Side-chain swaps in a minibinder for a Roizmanbacteria endonuclease

The target was an endonuclease from Candidatus Roizmanbacteria, possibly a single domain of it.

Target sequence: MHYFYILRCSGNSLYCGQTTSIGRRIKEHNEDPKKSARYTWGRRPVRLVYFEEYKTLSDVLKRELEVKSWTKKKKELLVESWKAGKK

Starting binder sequence: MKTYKINDFLVTVERKDDNYVLYFFDELTETAGRITLDLDKDVSEEEVEAKIKERLKALADIFGLSYDLEFRRLN

A model of the two together, with the target as the first chain:
């Protein structure tokens, strides 16, 4: 399985990526300077706030590209959709 | 569409076209997610719940799940 994910960074910014293992990837962002991303390493700690599961790499990469093109406000709406009880 | 309380998760299962889609929210970590369940059209409710358990256990390292997942149907 492949996962699209969104992290909440220190300073309240958002970072999105994709992985086959969410647990491993979050640990890498927080604890491994060689495997982390520059953006997240400088904004630790980061925590998972949203994810979506996909069967194929092609589908998760399409989703990552789509969401990366969004404004912060639009990303925030996706992350908050369930907290407000919206469908 | 059916909603469950599973430990500290609110889980809504919705049928979209030929698939079931699982939406969940963990109140403790404030994490939301969406999973497509690969289930046949005419599966029993027990089969849906078993698949939900399987998927949540596969994500246990993220959610700190116990081995005893307690389902409570809300609708």
């Amino acid at each position: 399985m492949h996962y699209f994910y969104i992290l909440r960074c220190s300073g309240n910014s958002l970072y999105c990526g994709q992985t086959t293992s969410i647990g491993r990837r979050i640990k890498e962002h927080n604890e491994d300077p060689k495997k982390s991303a520059r953006y997240t390493w400088g904004r630790r700690p980061v925590r998972l706030v949203y994810f979506e599961e996909y069967k194929t790499l092609s589908d998760v990469l399409k989703r990552e590209l789509e969401v990366k093109s969004w404004t912060k406000k639009k990303k925030e709406l996706l992350v908050e959709s369930w907290k407000a009880g919206k469908k | 569409m059916k909603t469950y309380k599973i430990n500290d998760f609110l889980v809504t299962v919705e049928r979209k076209d030929d698939n079931y889609v699982l939406y969940f929210f963990d109140e403790l970590t404030e994490t939301a997610g969406r999973i497509t369940l690969d289930l046949d059209k005419d599966v029993s409710e027990e089969e849906v719940e078993a698949k939900i358990k399987e998927r949540l256990k596969a994500l246990a390292d993220i959610f700190g799940l116990s081995y005893d997942l307690e389902f409570r149907r809300l609708n």

All structures and effects on binding described here are computed predictions, not measurements.

Trial 1. The swaps were F25I, G33N and I35K. Binder Phe25, in strand 3, had rested on target Trp82 and Lys83. In strand 4, Gly33 had grazed target Tyr50 and Phe51, and Ile35 had lain against Phe51 and Glu53. The variant was far inferior to the starting design by the score. It had no reliable docked position, so its contacts were unknown. Two polar side chains beside the target's Phe51 ring may have been unfavorable, as may the loss of an aromatic partner for Trp82.

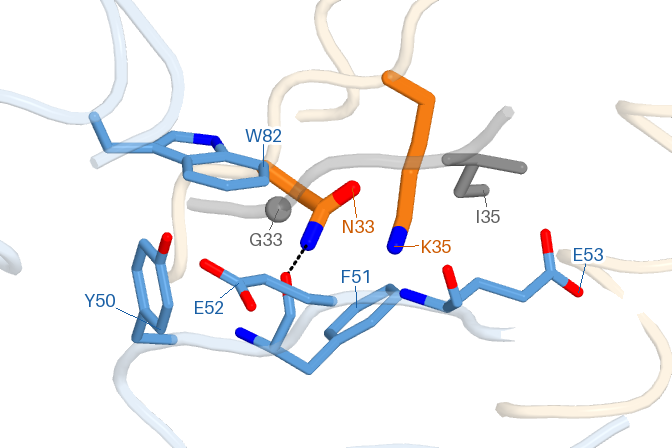
Binder swaps I35K and G33N near target Tyr50, Phe51, Glu53 and Trp82, with old side chains gray, new ones orange and target residues blue. Only one of the repeated predictions is pictured each time, with dashes for its possible hydrogen bonds; the text goes by what most predictions agree on, which may be fewer bonds.

Trial 2. E14D, A32I and D61A were made together. Binder Ala32, in strand 4, had formed backbone hydrogen bonds with target Val49 and Phe51 while touching Tyr50 and Trp82. Glu14 had no consistent contact, and Asp61 had only brushed target Gly23. By the score, the result was inferior to the start. No dependable pose emerged. Since position 32 was the most engaged of the three, branched isoleucine plausibly crowded the place where the two backbones paired.

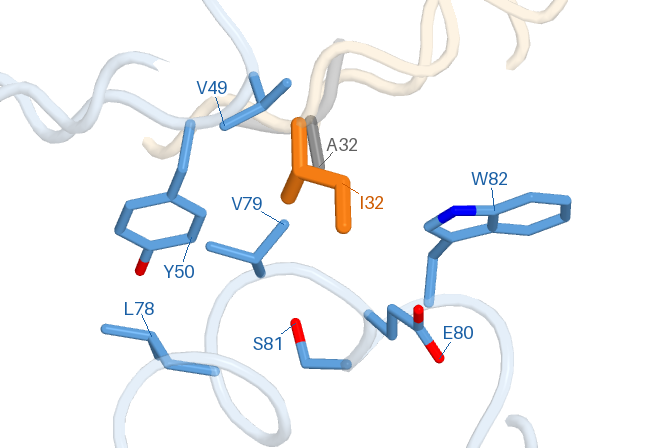
Binder swap A32I among target Val49, Tyr50, Val79 and Trp82.

Trial 3. T31V, A32S and T36L all fell in binder strand 4. Thr31 had touched target Leu48 and Val49 and hydrogen-bonded to the Leu48 backbone. Ala32 had paired with target Val49 and Phe51, and Thr36 had skimmed Glu53. This design was superior by the score and became the best design so far. Val31 gave up the hydrogen bond but extended its nonpolar contact to target Phe51. Ser32 kept the pairing and added a hydrogen bond to the backbone of target Val79. Leu36 made a backbone hydrogen bond to target Glu53 and leaned on Lys55. A small hydroxyl in a tight space and added nonpolar packing may both have helped, though their shares could not be separated.

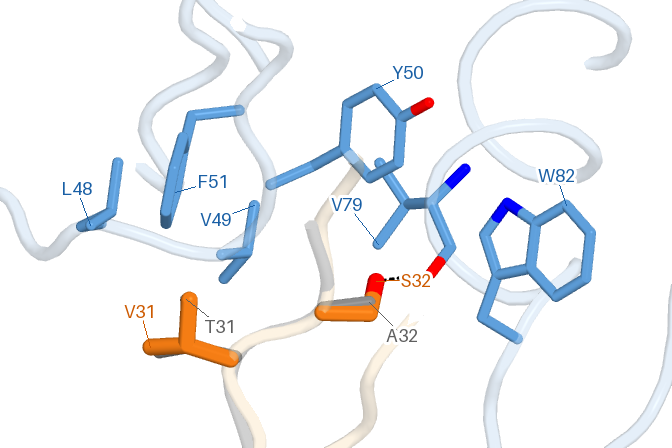
Binder swaps A32S and T31V beside target Leu48, Val49, Phe51 and Val79.

Trial 4. The swaps were L28R, G33A and L59N. Binder Leu28, in a loop, had no lasting contact, Gly33 had hardly reached target Tyr50 and Phe51, and Leu59, in the helix, had sat against Phe51. The score rated the variant superior to the best design so far, and all three swaps were kept. The pose shifted. Ala33 now met target Phe51, and Asn59 stayed on that ring while hydrogen-bonding to target Tyr3 and Glu53. Arg28 remained unengaged. Binder Ser32 gained target Trp82 and a further bond to the Val49 backbone. The added methyl probably filled a small gap, while the amide suited the polar rim around the ring.

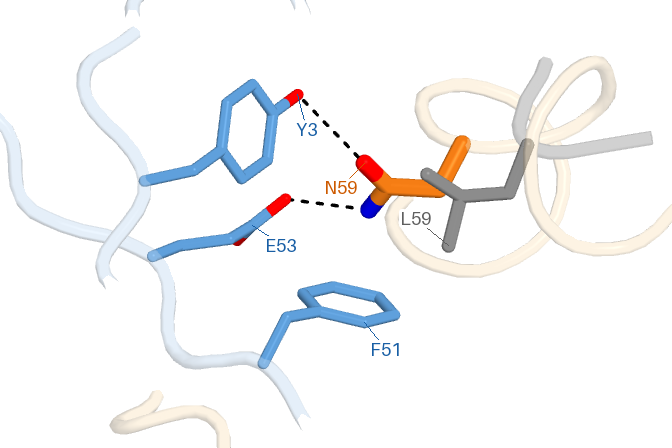
Binder swap L59N with target Tyr3, Phe51 and Glu53.

Trial 5. F25H was combined with the helix swaps I62M and F63I. Binder Phe25 had touched target Trp82, Ile62 had nestled against Tyr3, Ile22 and Phe51, and Phe63 had met Phe51. The combination proved inferior by the score. All three positions kept their partners, and His25 even hydrogen-bonded to target Trp82. However, binder Ser32 lost Trp82 and its extra bond to target Val49. The reshaped side chains may have seated strand 4 less well, despite new salt bridges elsewhere.

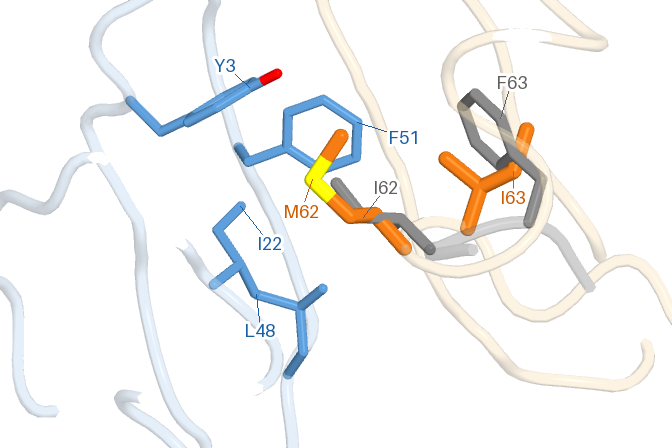
Binder swaps I62M and F63I facing target Tyr3, Ile22 and Phe51.

Trial 6. R55K and N59F changed the binder helix. Arg55 had formed a salt bridge with target Glu53, and Asn59 had bonded to Tyr3 and Glu53 while touching Phe51. The score was essentially unchanged, and neither swap was kept. Lys55 preserved the salt bridge, while Phe59 traded the hydrogen bonds for packing on target Tyr3 and Phe51. Aromatic contact apparently could stand in for polar contact here.

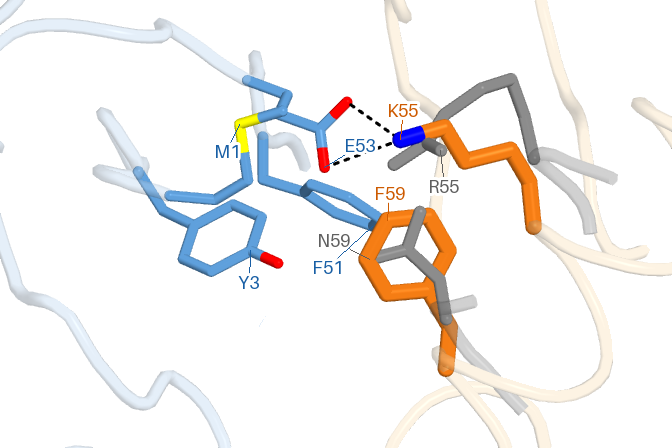
Binder swaps N59F and R55K near target Tyr3, Phe51 and Glu53.

Trial 7. The swaps were L10N, A33M and R34Q. Binder Leu10, in strand 2, had brushed target Trp82, and Ala33 had touched Phe51. Arg34 had paired with the target's Phe51 backbone, lain along Tyr50 and Glu52, and salt-bridged to Glu52, though close to the like-charged Arg63. Against the best design so far, this one was inferior by the score. Asn10 made no consistent contact, and Met33 still reached target Phe51. Gln34 gained hydrogen bonds to target Tyr50 and the Glu53 backbone but lost the salt bridge, and binder Ser32 again left target Trp82. The missing charge or the bulkier methionine may have outweighed any relief from repulsion.

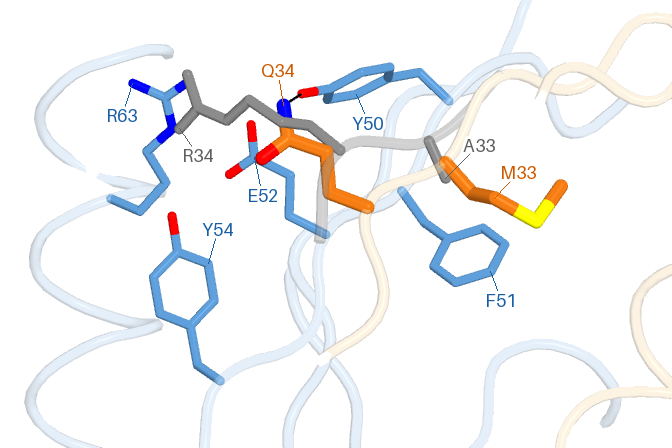
Binder swaps R34Q and A33M beside target Tyr50, Phe51, Glu52 and Arg63.

Trial 8. M1I, T3L and D38T were tested. Binder Met1 had lightly touched target Ala84 and Gly85, and Thr3, in strand 1, had grazed Gly85. Asp38, in a loop, had formed a salt bridge with target Lys55. An inferior design resulted, by the score. None of the new residues held a regular contact. The lost salt bridge could have mattered, and leucine offered no side-chain hydrogen bond to the target backbone near Gly85.

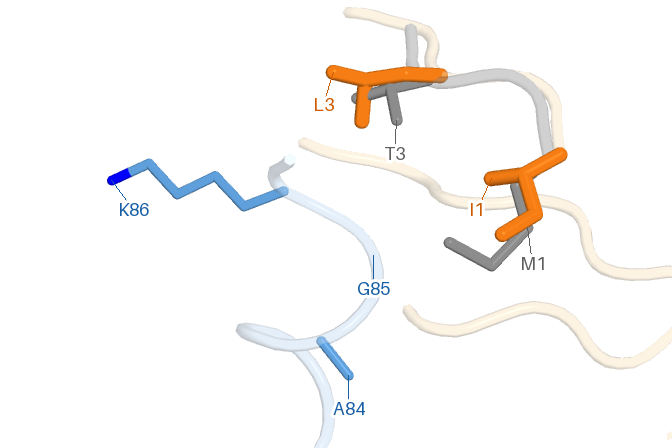
Binder swaps M1I and T3L near target Ala84, Gly85 and Lys86.

Trial 9. The swaps were I35N, N59D and I62E. Binder Ile35 had lain against target Glu53, Asn59 had bonded to Tyr3 and Glu53, and Ile62 had touched Tyr3, Ile22 and Phe51. By the score, the variant was far inferior. It could not be placed on the target with confidence. Asp59 would have brought a negative charge next to target Glu53, and Glu62 another onto a hydrophobic patch, so repulsion and the cost of burying charge were likely causes.

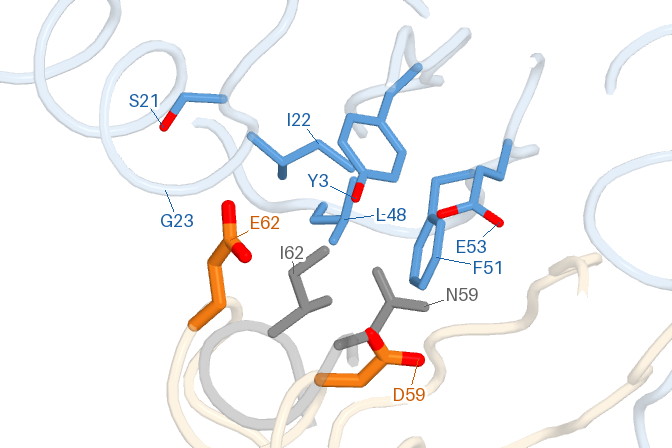
Binder swaps I62E and N59D among target Tyr3, Ile22, Phe51 and Glu53.

Trial 10. S32V, A33V and I35W altered strand 4. Binder Ser32 had bonded to the backbones of target Val49, Phe51 and Val79 and touched Trp82. Ala33 had met target Phe51, and Ile35 had met Glu53. The score marked this design as far inferior, and no trustworthy pose was found. Three larger side chains probably left too little room for the strands to pair.

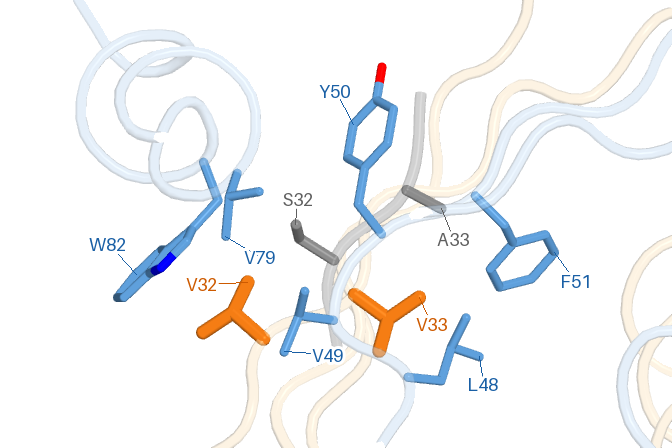
Binder swaps S32V and A33V near target Val49, Phe51, Val79 and Trp82.

Trial 11. S32V was next paired with T12S. Binder Thr12, in strand 2, had rested on target Gly85, and Ser32 had made the bonds just described. The pair was inferior by the score. Val32 retained the backbone pairing and touched target Tyr50 and Trp82, but lacked serine's additional bonds to Val49 and Val79. Ser12 lost target Gly85. Valine could evidently be accommodated, so the missing hydroxyl was a plausible cost, alongside the lost contact at position 12.

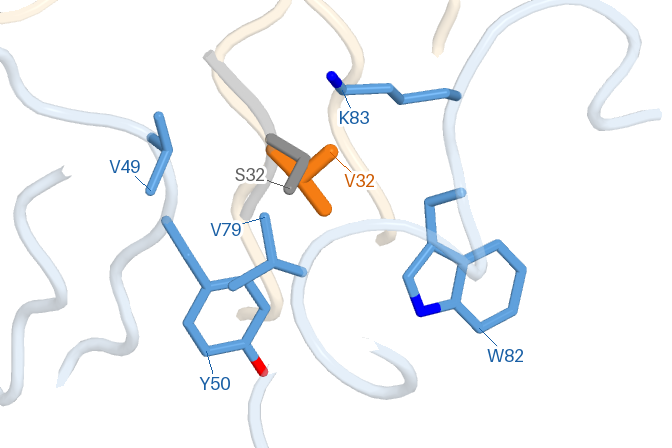
Binder swap S32V beside target Val49, Tyr50, Val79 and Trp82.

Trial 12. The swaps were E30M and A33P, both in strand 4. Binder Glu30 had only skimmed target Val49, while Ala33 had sat against Phe51. Compared with the best design so far, the outcome was far inferior by the score. The docking was too uncertain to show contacts. Proline lacks a backbone NH and distorts strands, making it the likelier cause in the middle of the paired segment.

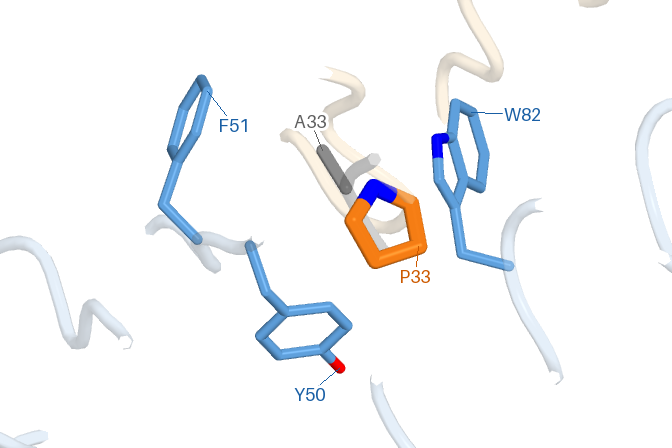
Binder swap A33P near target Tyr50, Phe51 and Trp82.

Trial 13. V31A and I62L were made together. Binder Val31 had touched target Leu48 and Phe51, and Ile62 had touched Tyr3, Ile22 and Phe51. The design came out far inferior by the score. Ala31 reached target Leu48 and Val49 but no longer Phe51, while Leu62 exchanged Tyr3 for Leu48. Packing around the target's Phe51 may have loosened, although these modest contact changes did not explain so large a drop.

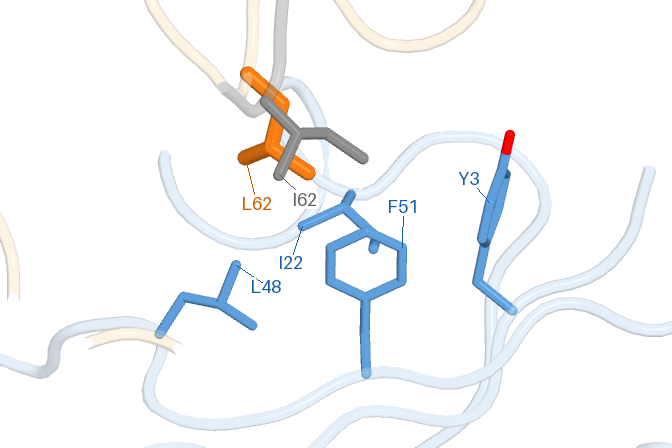
Binder swap I62L facing target Tyr3, Ile22, Leu48 and Phe51.

Trial 14. The swaps were T3K and F9V. Binder Thr3 had made glancing contact with target Gly85, and Phe9, in strand 2, had no stable contact. By the score this design was far superior, and it became the best design so far. Lys3 hydrogen-bonded to the backbone of target Gly85, while Val9 stayed unengaged. A long hydrogen-bond donor could suit the exposed carbonyls at the end of that target helix. One bond hardly explained the size of the gain, however, and F9V may have acted through the binder's own fold.

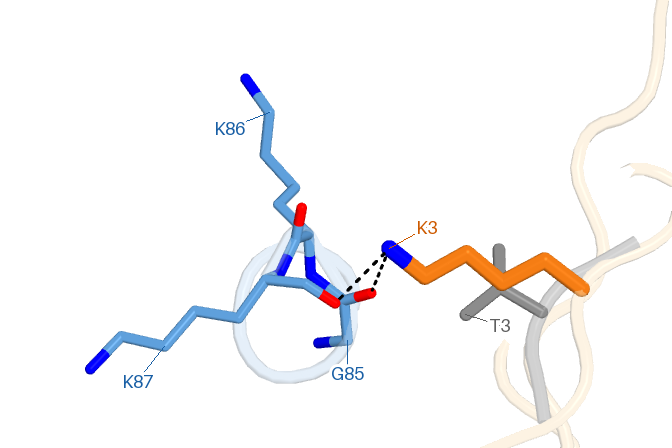
Binder swap T3K beside target Gly85, Lys86 and Lys87.

Trial 15. M1K, K3Q and E30Y were tested. Binder Met1 had rested on target Gly85, Lys3 had bonded to that residue's backbone, and Glu30 had brushed target Val49. The variant was level with the best design so far by the score and was not kept. Gln3 preserved the hydrogen bond, while Lys1 and Tyr30 made only faint contact. This suggested that reach and hydrogen bonding mattered more than charge at position 3.

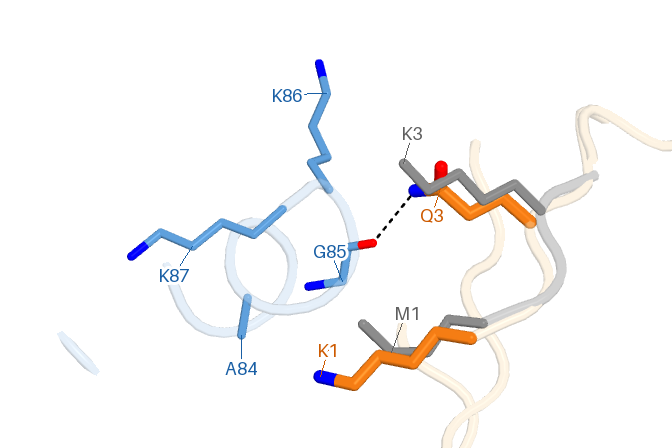
Binder swaps K3Q and M1K near target Ala84, Gly85 and Lys86.

Trial 16. The swaps were Y23W, I35F and N59S. Binder Tyr23, in strand 3, had lain on target Ser81 and Trp82, Ile35 had touched Glu53, and Asn59 had bonded to Tyr3 and Glu53. The score placed the result as inferior. Trp23 kept the same partners and Phe35 added target Phe51, but Ser59 lost both hydrogen bonds and scarcely reached Phe51. Serine was probably too short to supply either polar bonds or substitute packing, though the two larger rings may also have contributed.

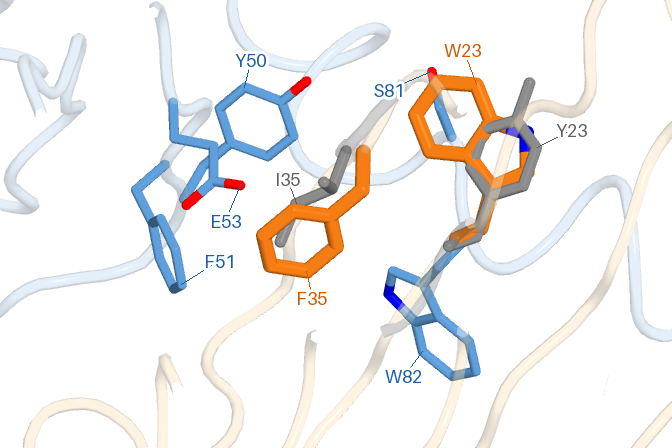
Binder swaps Y23W and I35F near target Phe51, Glu53, Ser81 and Trp82.

The best design overall came from trial 14 and carried T3K, F9V, L28R, T31V, A32S, G33A, T36L and L59N. It was far superior to the start by the score, and its interface was predicted with confidence.

Final binder sequence: MKKYKINDVLVTVERKDDNYVLYFFDERTEVSARILLDLDKDVSEEEVEAKIKERLKANADIFGLSYDLEFRRLN

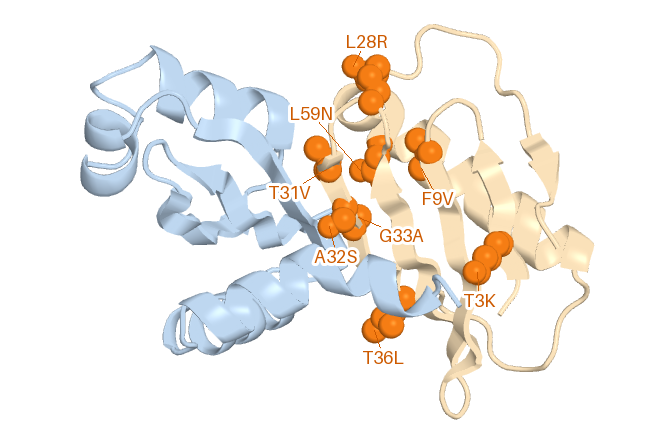
The final complex, with the target pale blue, the binder pale orange and side chains that differ from the start as orange spheres.

For this target, the predictions favored a binder strand paired with the backbone of target Val49 and Phe51. Along that strand they favored valine at binder position 31, serine at 32 to reach the target's Val79 backbone, alanine at 33, arginine at 34 opposite target Glu52, and isoleucine at 35. From the binder helix, Ile62 and Phe63 covered target Phe51, with Ile62 also on Ile22. Position 59 accepted asparagine or phenylalanine, and position 55 supplied a positive charge for target Glu53. Binder Tyr23 and Phe25 covered target Trp82, while Thr12 and a long hydrogen-bond donor at position 3 met target Gly85.

The predictions disfavored designs with branched side chains at binder position 32, anything larger than alanine at 33, or acidic residues at 59 and 62. Designs that replaced Ile35 or Ile62, or shortened Val31, also fared poorly. Because every trial combined swaps, each of these preferences remained an inference.